Antibody replacements against a bacterial acyl-CoA thioesterase

The surface covered by this antibody Fv comprised several strands, a pair of loops and the side of a helix on an acyl-CoA thioesterase from the Terrabacteria group. All structures and effects described here were computed from models of the interface, and none was measured.

Target sequence, possibly a single domain: MAEPARFYHTLRVRYSEIDGQGIVFNSHYMTYCDVAITEYFRNLGILVVGDDAFEFALVRATLEFKRPARLDELLDVHVAVPRLGNKSFTARFEIYPHEDKRPGSPYLEAEIIYVSYCVEEGRAIPVPDRVRERIERYERTGI

Starting antibody: VH: QVQLQESGPGLVKPSETLSLTCSISGVSVLFYEQSWIRQSPGKGLEWIGYILGRGVTDYNPSLKSRLTISVDTSKNQFSLKITSVTAADTAVYYCASNSGEGGSAFDYWGQGTPVTVSS VL: EIVLTQSPATLSVSPGGRASLSCRASQSVGSRLSWYQQKPGQAPRLVIYGASKRATDISPRFSGSRSGTDFNLTISRMQSGDFAVYFCQQSSSNLLTFGQGTKLEIK

Backbone model:
């Protein structure tokens, strides 16, 4: 069994995220991943909003719903970036209950492909050197 | 193991459309940045363009008006079309992938397929 | 467009010798510079990426270096399989470009 990625962000399931069956509605897991990737970059000193923000867009997401999360649970959303292309990067997400990361297995596993994007030019661009270098260092060393 | 293989006609008449296909095995065509690159004695290696996923593309500006790169997920292939070809399009055409596991370089290449534009 | 100028065009080296190939970028590309080896009738093969990192299964006899916009590929203890054409390639801009190549031939 592979160990969870070293980076994680903790969030609490809110009432508005619950569907008619009393569990998290599937679409909200995408929001949890989005929150977590934002915090992943913030941890590396990379802003995702503002004038100096790293701009990226989602190209493809694959989600495997393993078991449901429910109201008021505290979730750890683990994030790693196993692949960095020229103009794209792939993030892997695993969502666990905060207090039980084995053998209960994750609530969700996801793999999301993002493209480095320039809004002004309306097209994909190479991942900026600063972003690439910080991701590569963090994935290798944890710092 | 990831492998790429080009296929298509080796001879194309001037003003017609060059059409090539790259078949990929060992990984989904959707996962890597997929490029076409050509090589000719006059211009050496020239990057043509790329596709990521189902339609994120970018093209060499010198060829952009004549290019289409597309993907066929059911066949795990991506393709190149260049319209209105001339003798200047005579080259060996390669498909190549950037997996992202070895930086921003092309770490997988097809064998190359020669294309001649001649009447 | 970022122009990569390789020198020399042809380099003659005795077997067992040492080769040093140069690639100069017309503007900064950071470390987004790769080197490829191409033998006659074959596709290019990645040997160096990120200016200095060896690709999978590449001998430690190959090394890459960067000084500003100047990049070098060094091959020590030249073997018969190392005589080929070598290309540098930048991936810093949206338009990817290659150098014209350096032919490394037996002296």
């Amino acid at each position: 069994m592979a160990e969870p990625a070293r980076f994680y962000h903790t969030l609490r399931v809110r009432y508005s995220e619950i569907d008619g069956q009393g569990i998290v509605f599937n679409s909200h897991y995408m929001t949890y991943c989005d929150v977590a990737i934002t915090e992943y970059f913030r941890n590396l000193g990379i802003l995702v909003v503002g004038d100096d923000a790293f701009e990226f867009a989602l190209v493809r997401a694959t989600l495997e719903f393993k078991r449901p999360a429910r109201l008021d649970e505290l979730l750890d959303v683990h994030v790693a970036v196993p692949r960095l292309g020229n103009k794209s990067f792939t993030a892997r997400f695993e969502i666990y209950p905060h207090e039980d990361k084995r053998p209960g297995s994750p609530y969700l596993e996801a793999e999301i492909i993002y493209v480095s994007y320039c809004v002004e030019e309306g097209r994909a661009i190479p991942v900026p050197d600063r972003v690439r270098e910080r991701i590569e260092r963090y994935e290798r060393t944890g710092i | 193991q990831v492998q790429l293989q080009e296929s298509g006609p080796g001879l194309v008449k001037p003003s017609e459309t060059l059409s090539l296909t790259c078949s990929i095995s060992g990984v989904s065509v959707l996962f890597y940045e997929q490029s076409w690159i050509r090589q000719s004695p006059g211009k050496g290696l020239e990057w043509i363009g790329y596709i990521l996923g189902r339609g994120v593309t970018d093209y060499n500006p010198s060829l952009k008006s004549r290019l289409t790169i597309s993907v066929d997920t059911s066949k795990n292939q991506f393709s190149l079309k260049i319209t209105s070809v001339t003798a200047a399009d005579t080259a060996v055409y390669y498909c190549a992938s950037n997996s992202g596991e070895g930086g921003s370089a092309f770490d997988y290449w097809g064998q190359g397929t020669p294309v001649t534009v001649s009447s | 467009e970022i122009v990569l100028t390789q020198s020399p065009a042809t380099l003659s080296v005795s077997p067992g010798g040492r080769a040093s190939l140069s690639c100069r970028a017309s503007q900064s590309v950071g470390s987004r510079l790769s080197w490829y080896q191409q033998k006659p009738g074959q596709a290019p093969r990645l040997v160096i990426y990120g200016a200095s990192k060896r690709a999978t299964d590449i001998s430690p006899r190959f090394s890459g270096s960067r000084s500003g916009t100047d990049f070098n590929l060094t091959i020590s203890r030249m073997q018969s399989g190392d005589f080929a054409v070598y290309f540098c390639q930048q991936s810093s801009s949206n338009l990817l470009t290659f150098g014209q190549g350096t032919k490394l031939e037996i002296k």

Residues are numbered sequentially along each chain, without an antibody numbering scheme. Antibody residues are marked heavy-chain or light-chain, and all others belong to the target.

At the start, heavy-chain Glu33 hydrogen-bonded to the backbone from Asn86 to Ser88, heavy-chain Asp58 formed salt bridges with Lys87 and Arg123, and heavy-chain Leu52 lay against Val59 and Ile113. Light-chain Arg32 reached Asn86, Val127 and Asp129. This design was the first lead.

In round 1, heavy-chain F31W with light-chain N94D was predicted to diminish binding. The tryptophan leaned on Arg83 and Glu111, whereas the phenylalanine had only grazed Arg60 and Ile113. The aspartate gained a salt bridge with Arg123 but gave up the asparagine's hydrogen bond to the Ala124 backbone and its contact with Ile125. Heavy-chain Asp58 lost Arg123, so the new charge pair may merely have displaced an existing one. Light-chain Lys53 also lost its salt bridge with Glu136.

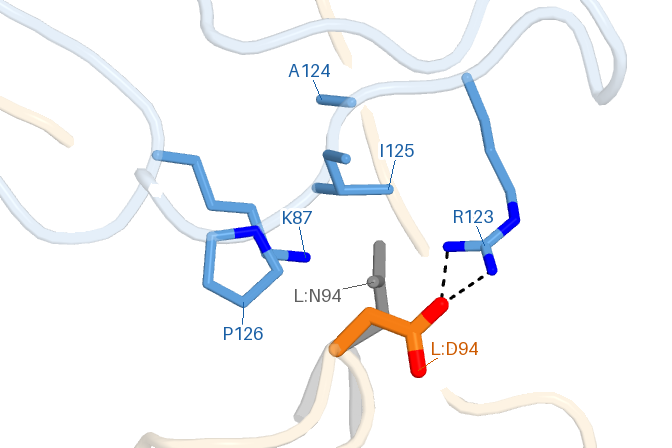
Light-chain N94D beside Lys87, Arg123 and Ala124, with the old side chain gray, the new one orange and target residues blue. Only one of the repeated predictions is pictured each time, with dashes for its possible hydrogen bonds; the text follows the consensus of the predictions, so the two can differ.

Round 2 combined heavy-chain G55R and S104P and was predicted to boost binding. Neither residue at position 55, in CDR-H2, held a steady target contact. In CDR-H3, the proline kept the serine's contact with Asn86 and added Arg132. Its ring may have filled space and stiffened the loop, although the replacements were not tested separately. Both were carried forward.

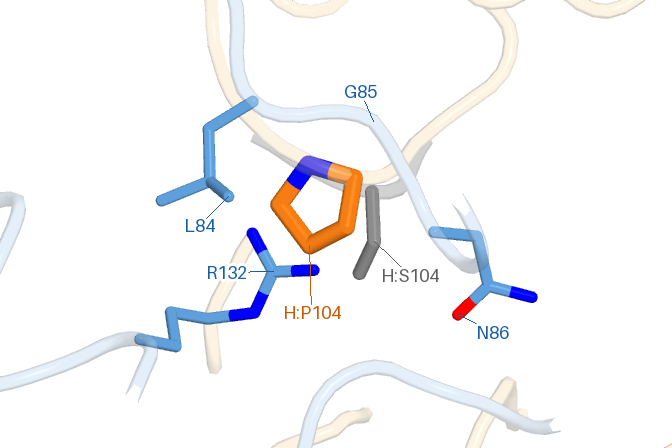
Heavy-chain S104P near Asn86 and Arg132.

Round 3, heavy-chain Y32F with light-chain S92P, gave a poorer predicted binder than the current lead. The tyrosine had rested against Arg83, but the phenylalanine scarcely reached it, suggesting that the hydroxyl helped seat the ring beside this polar residue. The proline, like the serine, only brushed Pro126, while nearby light-chain Asn94 lost its hydrogen bond to Ala124.

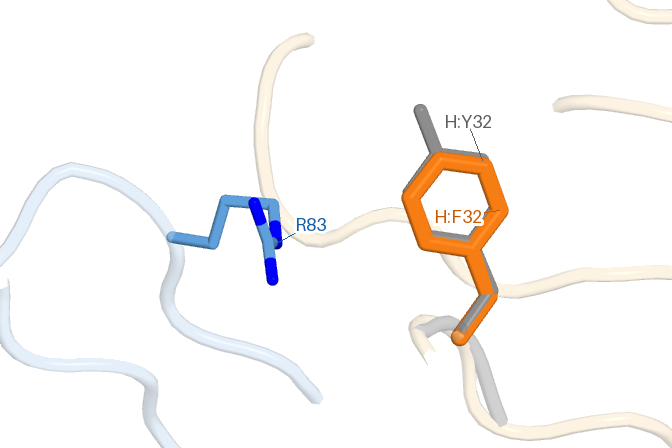
Heavy-chain Y32F beside Arg83.

In round 4, heavy-chain N98G and P104A were computed to be strongly unfavorable. The asparagine's faint contacts with Gly85 and Asn86 disappeared, and the alanine lost Arg132 and most of the contact with Asn86. Heavy-chain Gly100 lost its backbone hydrogen bond to Leu84, and heavy-chain Glu101 left Arg83. Trimming both side chains probably left CDR-H3 looser and less well fitted to the target loop.

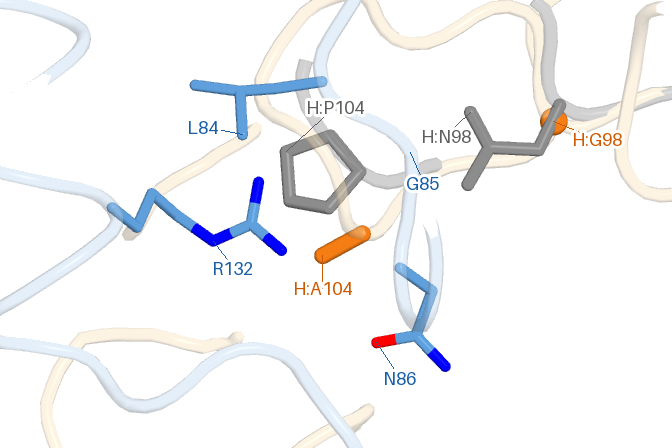
Heavy-chain N98G and P104A with Leu84, Gly85, Asn86 and Arg132.

Heavy-chain P104T and light-chain N94P, in round 5, were predicted to be tolerated, without improving on the current lead. The threonine held Asn86 but not Arg132. The light-chain proline exchanged the Ala124 hydrogen bond for nonpolar contact with Ile125 and Pro126, and kept the backbone bond to Lys87. Heavy-chain Gly100 and Glu101 let go here too, so their lost contacts alone seemed insufficient to explain round 4.

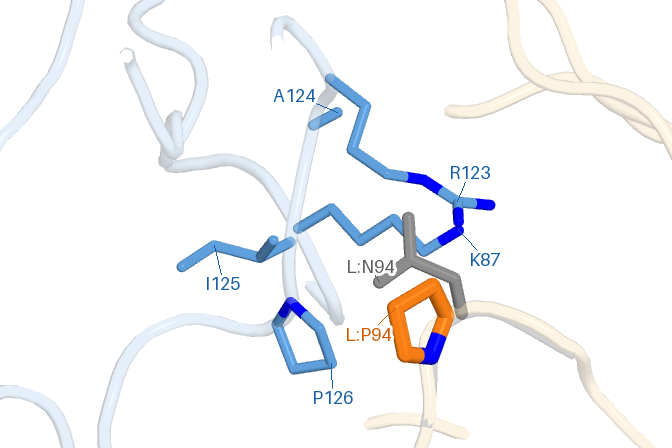
Light-chain N94P near Lys87, Arg123, Ile125 and Pro126.

With heavy-chain F31S and R54E, the round 6 design was predicted to bind more tightly. The serine made only glancing contact with Arg83 and Ile113, but the phenylalanine had done little more. The arginine had placed a positive charge close to Arg60, and the glutamate removed it without forming a steady contact. Relief of repulsion was a plausible cause, as was shedding a poorly used ring. Both replacements joined the current lead.

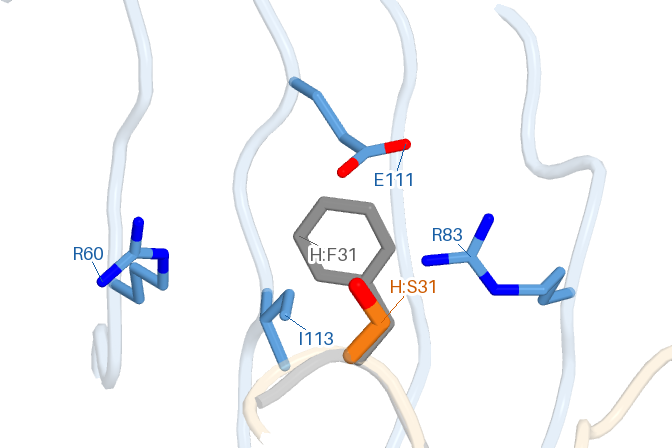
Heavy-chain F31S with Arg60, Arg83, Glu111 and Ile113.

Round 7 introduced heavy-chain L30W and P104N, which left predicted binding about the same. The tryptophan lay against Arg60 just as the leucine had. The asparagine hydrogen-bonded to Asn86 but lacked the proline's contact with Arg132. Gains and losses apparently balanced, and the current lead was kept.

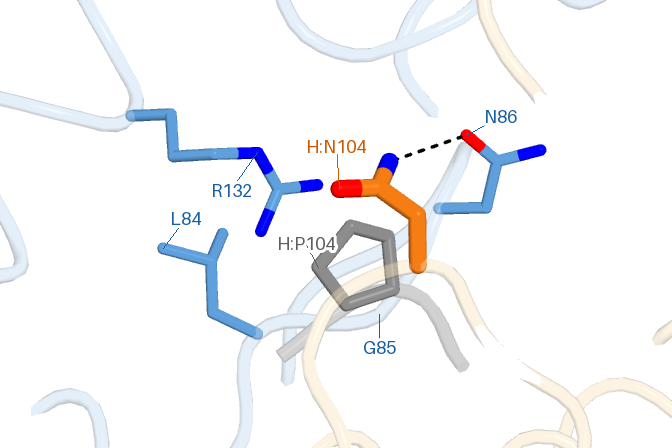
Heavy-chain P104N near Asn86 and Arg132.

In round 8, heavy-chain G53P with light-chain S91N was predicted to be damaging. The proline pressed against Val59 and Ile113, where the glycine had hardly made contact, but neighboring heavy-chain Leu52 lost both residues. The proline thus seemed to displace a larger hydrophobic side chain from the patch. The light-chain asparagine, like the serine, only skimmed Asn86 and Pro126.

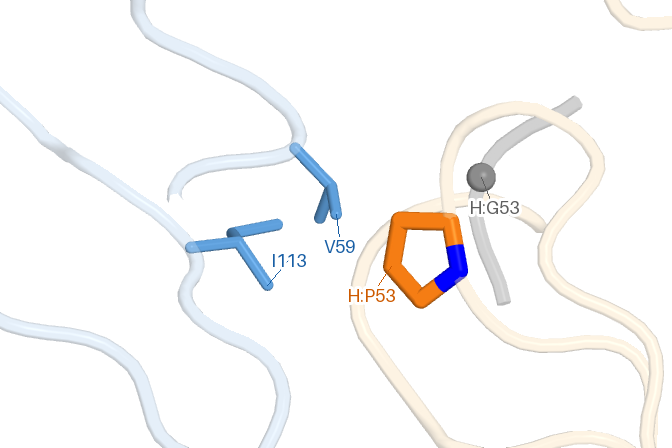
Heavy-chain G53P beside Val59 and Ile113.

Round 9 paired heavy-chain L30F with G100L and was predicted to diminish binding sharply. The phenylalanine preserved contact with Arg60. The new leucine lost the glycine's backbone hydrogen bond to Leu84 and made only marginal contact with Arg83 and Leu84. That bond had also vanished in tolerated designs, so the contacts did not explain the size of the drop. CDR-H3 may have needed a backbone shape that glycine adopts more easily.

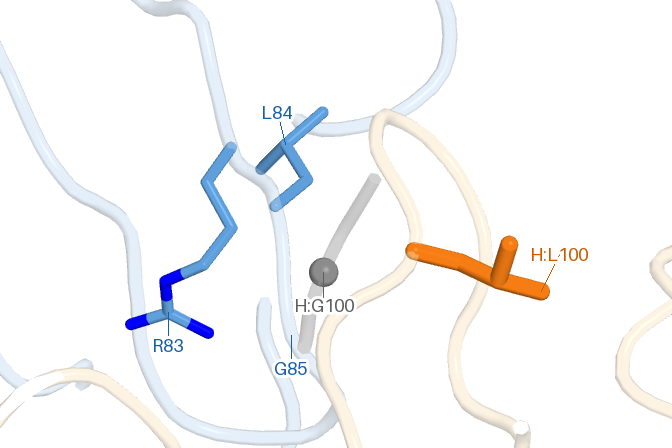
Heavy-chain G100L near Arg83, Leu84 and Gly85.

The round 10 design, carrying heavy-chain L30W and D58Q, was predicted to bind more weakly. The tryptophan again stayed against Arg60. The glutamine replaced the aspartate's salt bridges to Lys87 and Arg123 with hydrogen bonds to Lys87 and the Ala124 backbone. A new salt bridge between heavy-chain Glu54 and Arg60 did not compensate. Since L30W had been tolerated in another pairing, losing the negative charge was the likelier cause.

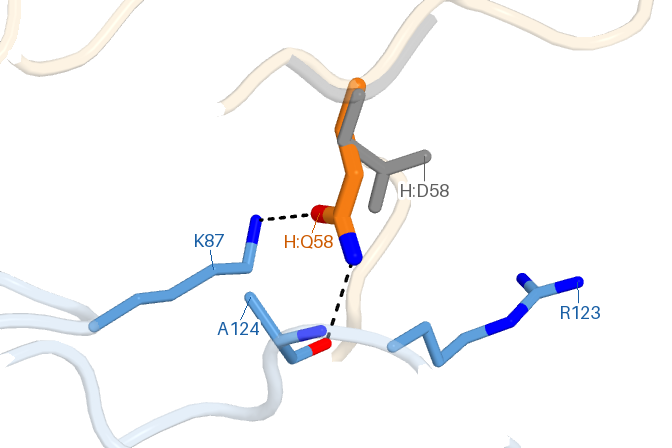
Heavy-chain D58Q with Lys87, Arg123 and Ala124.

In round 11, heavy-chain Y50F and N98T were predicted to be advantageous. The phenylalanine kept the tyrosine's contact with Lys87 and added Ala124, while the threonine settled against Gly85, which the asparagine had only grazed. Heavy-chain Ser31 also gained a backbone hydrogen bond to Arg83. The less polar side chains may have fitted more snugly on either side of the target loop. Both were kept in the current lead.

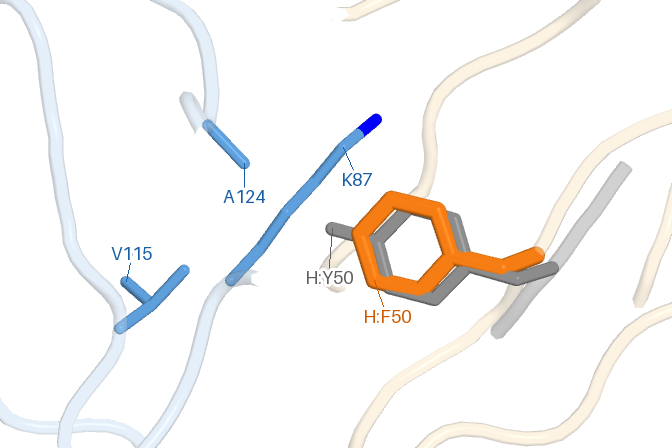
Heavy-chain Y50F with Lys87, Val115 and Ala124.

Round 12 brought heavy-chain G103T and light-chain N94D, a pair computed to be roughly neutral and not retained. The threonine, like the glycine, had little contact with the target. The aspartate again traded Ala124 and Ile125 for a salt bridge with Arg123, and it sat near the like-charged Glu121. As in round 1, this extra charge pair brought no overall gain.

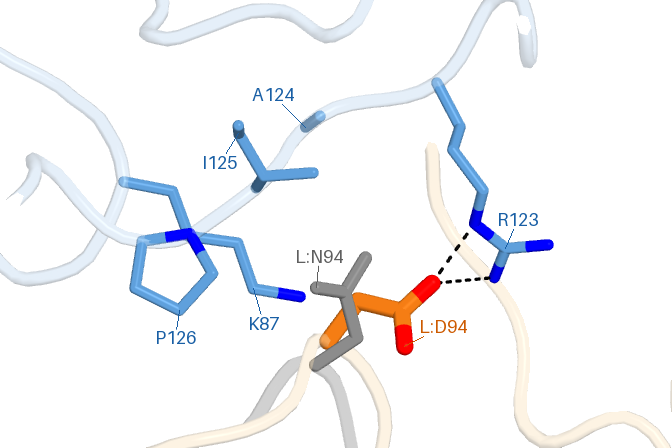
Light-chain N94D near Lys87, Arg123, Ala124 and Ile125.

Heavy-chain T98Q with S99D made round 13 a poorer predicted binder. The aspartate formed a salt bridge with Arg83, which the serine had only brushed. The longer glutamine, however, lost the threonine's fit against Gly85 and just reached Asn86. That close fit may have been worth more than the new charge pair.

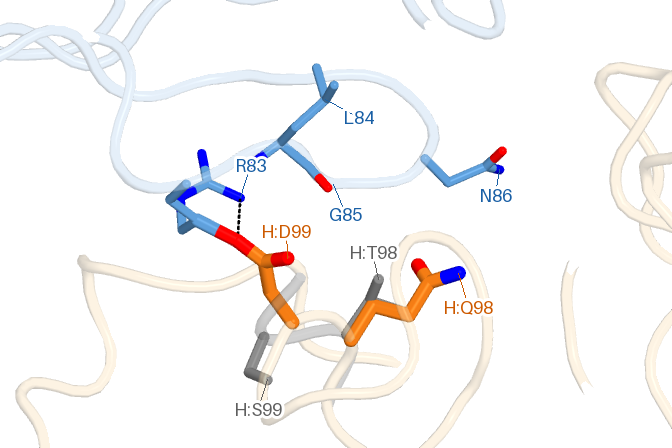
Heavy-chain T98Q and S99D with Arg83, Gly85 and Asn86.

In round 14, heavy-chain D58Y and light-chain R32W were predicted to be severely damaging. The antibody took a different pose, with the tyrosine against Arg134 and the tryptophan among Asp52, Phe54, Pro128, Arg130 and Val131. The aspartate's salt bridges to Lys87 and Arg123 were gone, as were the arginine's bonds to Asn86, Val127 and Asp129. Removing both charged anchors probably unseated the original pose, though their shares could not be separated.

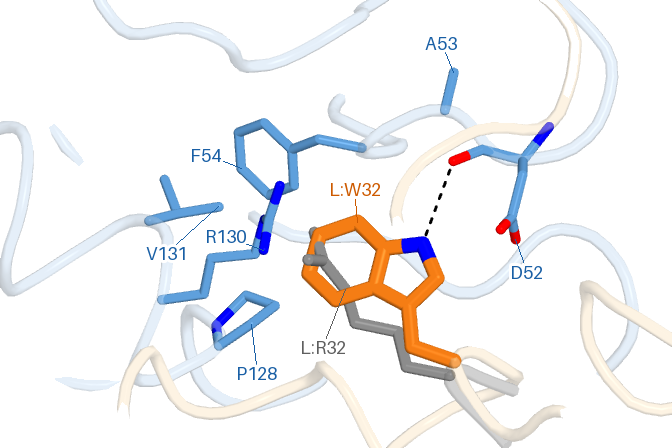
Light-chain R32W with Asp52, Phe54, Pro128, Arg130 and Val131, the old binder laid onto the new pose.

The best design was that of round 11, a far better predicted binder than the start, with a confidently modelled interface. It carried heavy-chain F31S, Y50F, R54E, G55R, N98T and S104P, and an unchanged light chain.

Final antibody: VH: QVQLQESGPGLVKPSETLSLTCSISGVSVLSYEQSWIRQSPGKGLEWIGFILGERVTDYNPSLKSRLTISVDTSKNQFSLKITSVTAADTAVYYCASTSGEGGPAFDYWGQGTPVTVSS VL: EIVLTQSPATLSVSPGGRASLSCRASQSVGSRLSWYQQKPGQAPRLVIYGASKRATDISPRFSGSRSGTDFNLTISRMQSGDFAVYFCQQSSSNLLTFGQGTKLEIK

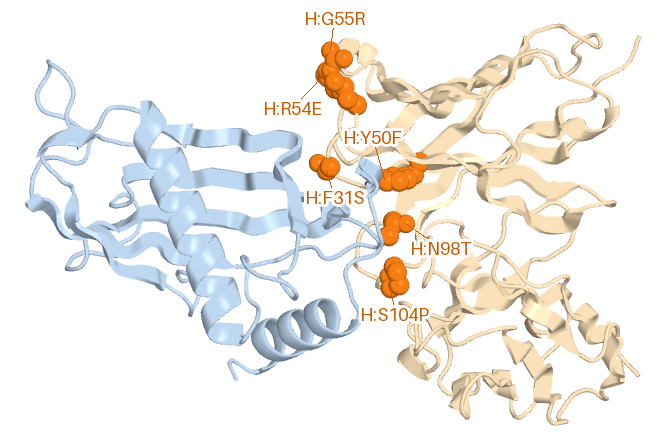
The final complex, with the target pale blue, the binder pale orange and side chains that differ from the start as orange spheres.

Overall, the predictions favored a binder that gripped the Gly85 to Ser88 stretch and matched the charges around it. Heavy-chain Glu33, never varied, bonded to that backbone. The preferred anchors were an acid at heavy-chain 58 for Lys87 and Arg123, and an arginine at light-chain 32 for Asn86, Val127 and Asp129. Close packing came from heavy-chain Leu52 on Val59 and Ile113, Phe50 on Lys87 and Ala124, and Tyr32 on Arg83. In CDR-H3, the models favored compact threonine at heavy-chain 98, glycine at 100, and proline at 104, where threonine or asparagine also served. Heavy-chain 30 and light-chain 94 allowed some variety.

Because every replacement came in a pair, these preferences remained inferences. The predictions argued against positive charge near Arg60, large rings at heavy-chain 31, crowding heavy-chain Leu52, swapping the charged anchors for neutral side chains, and adding salt bridges at the expense of existing close contacts.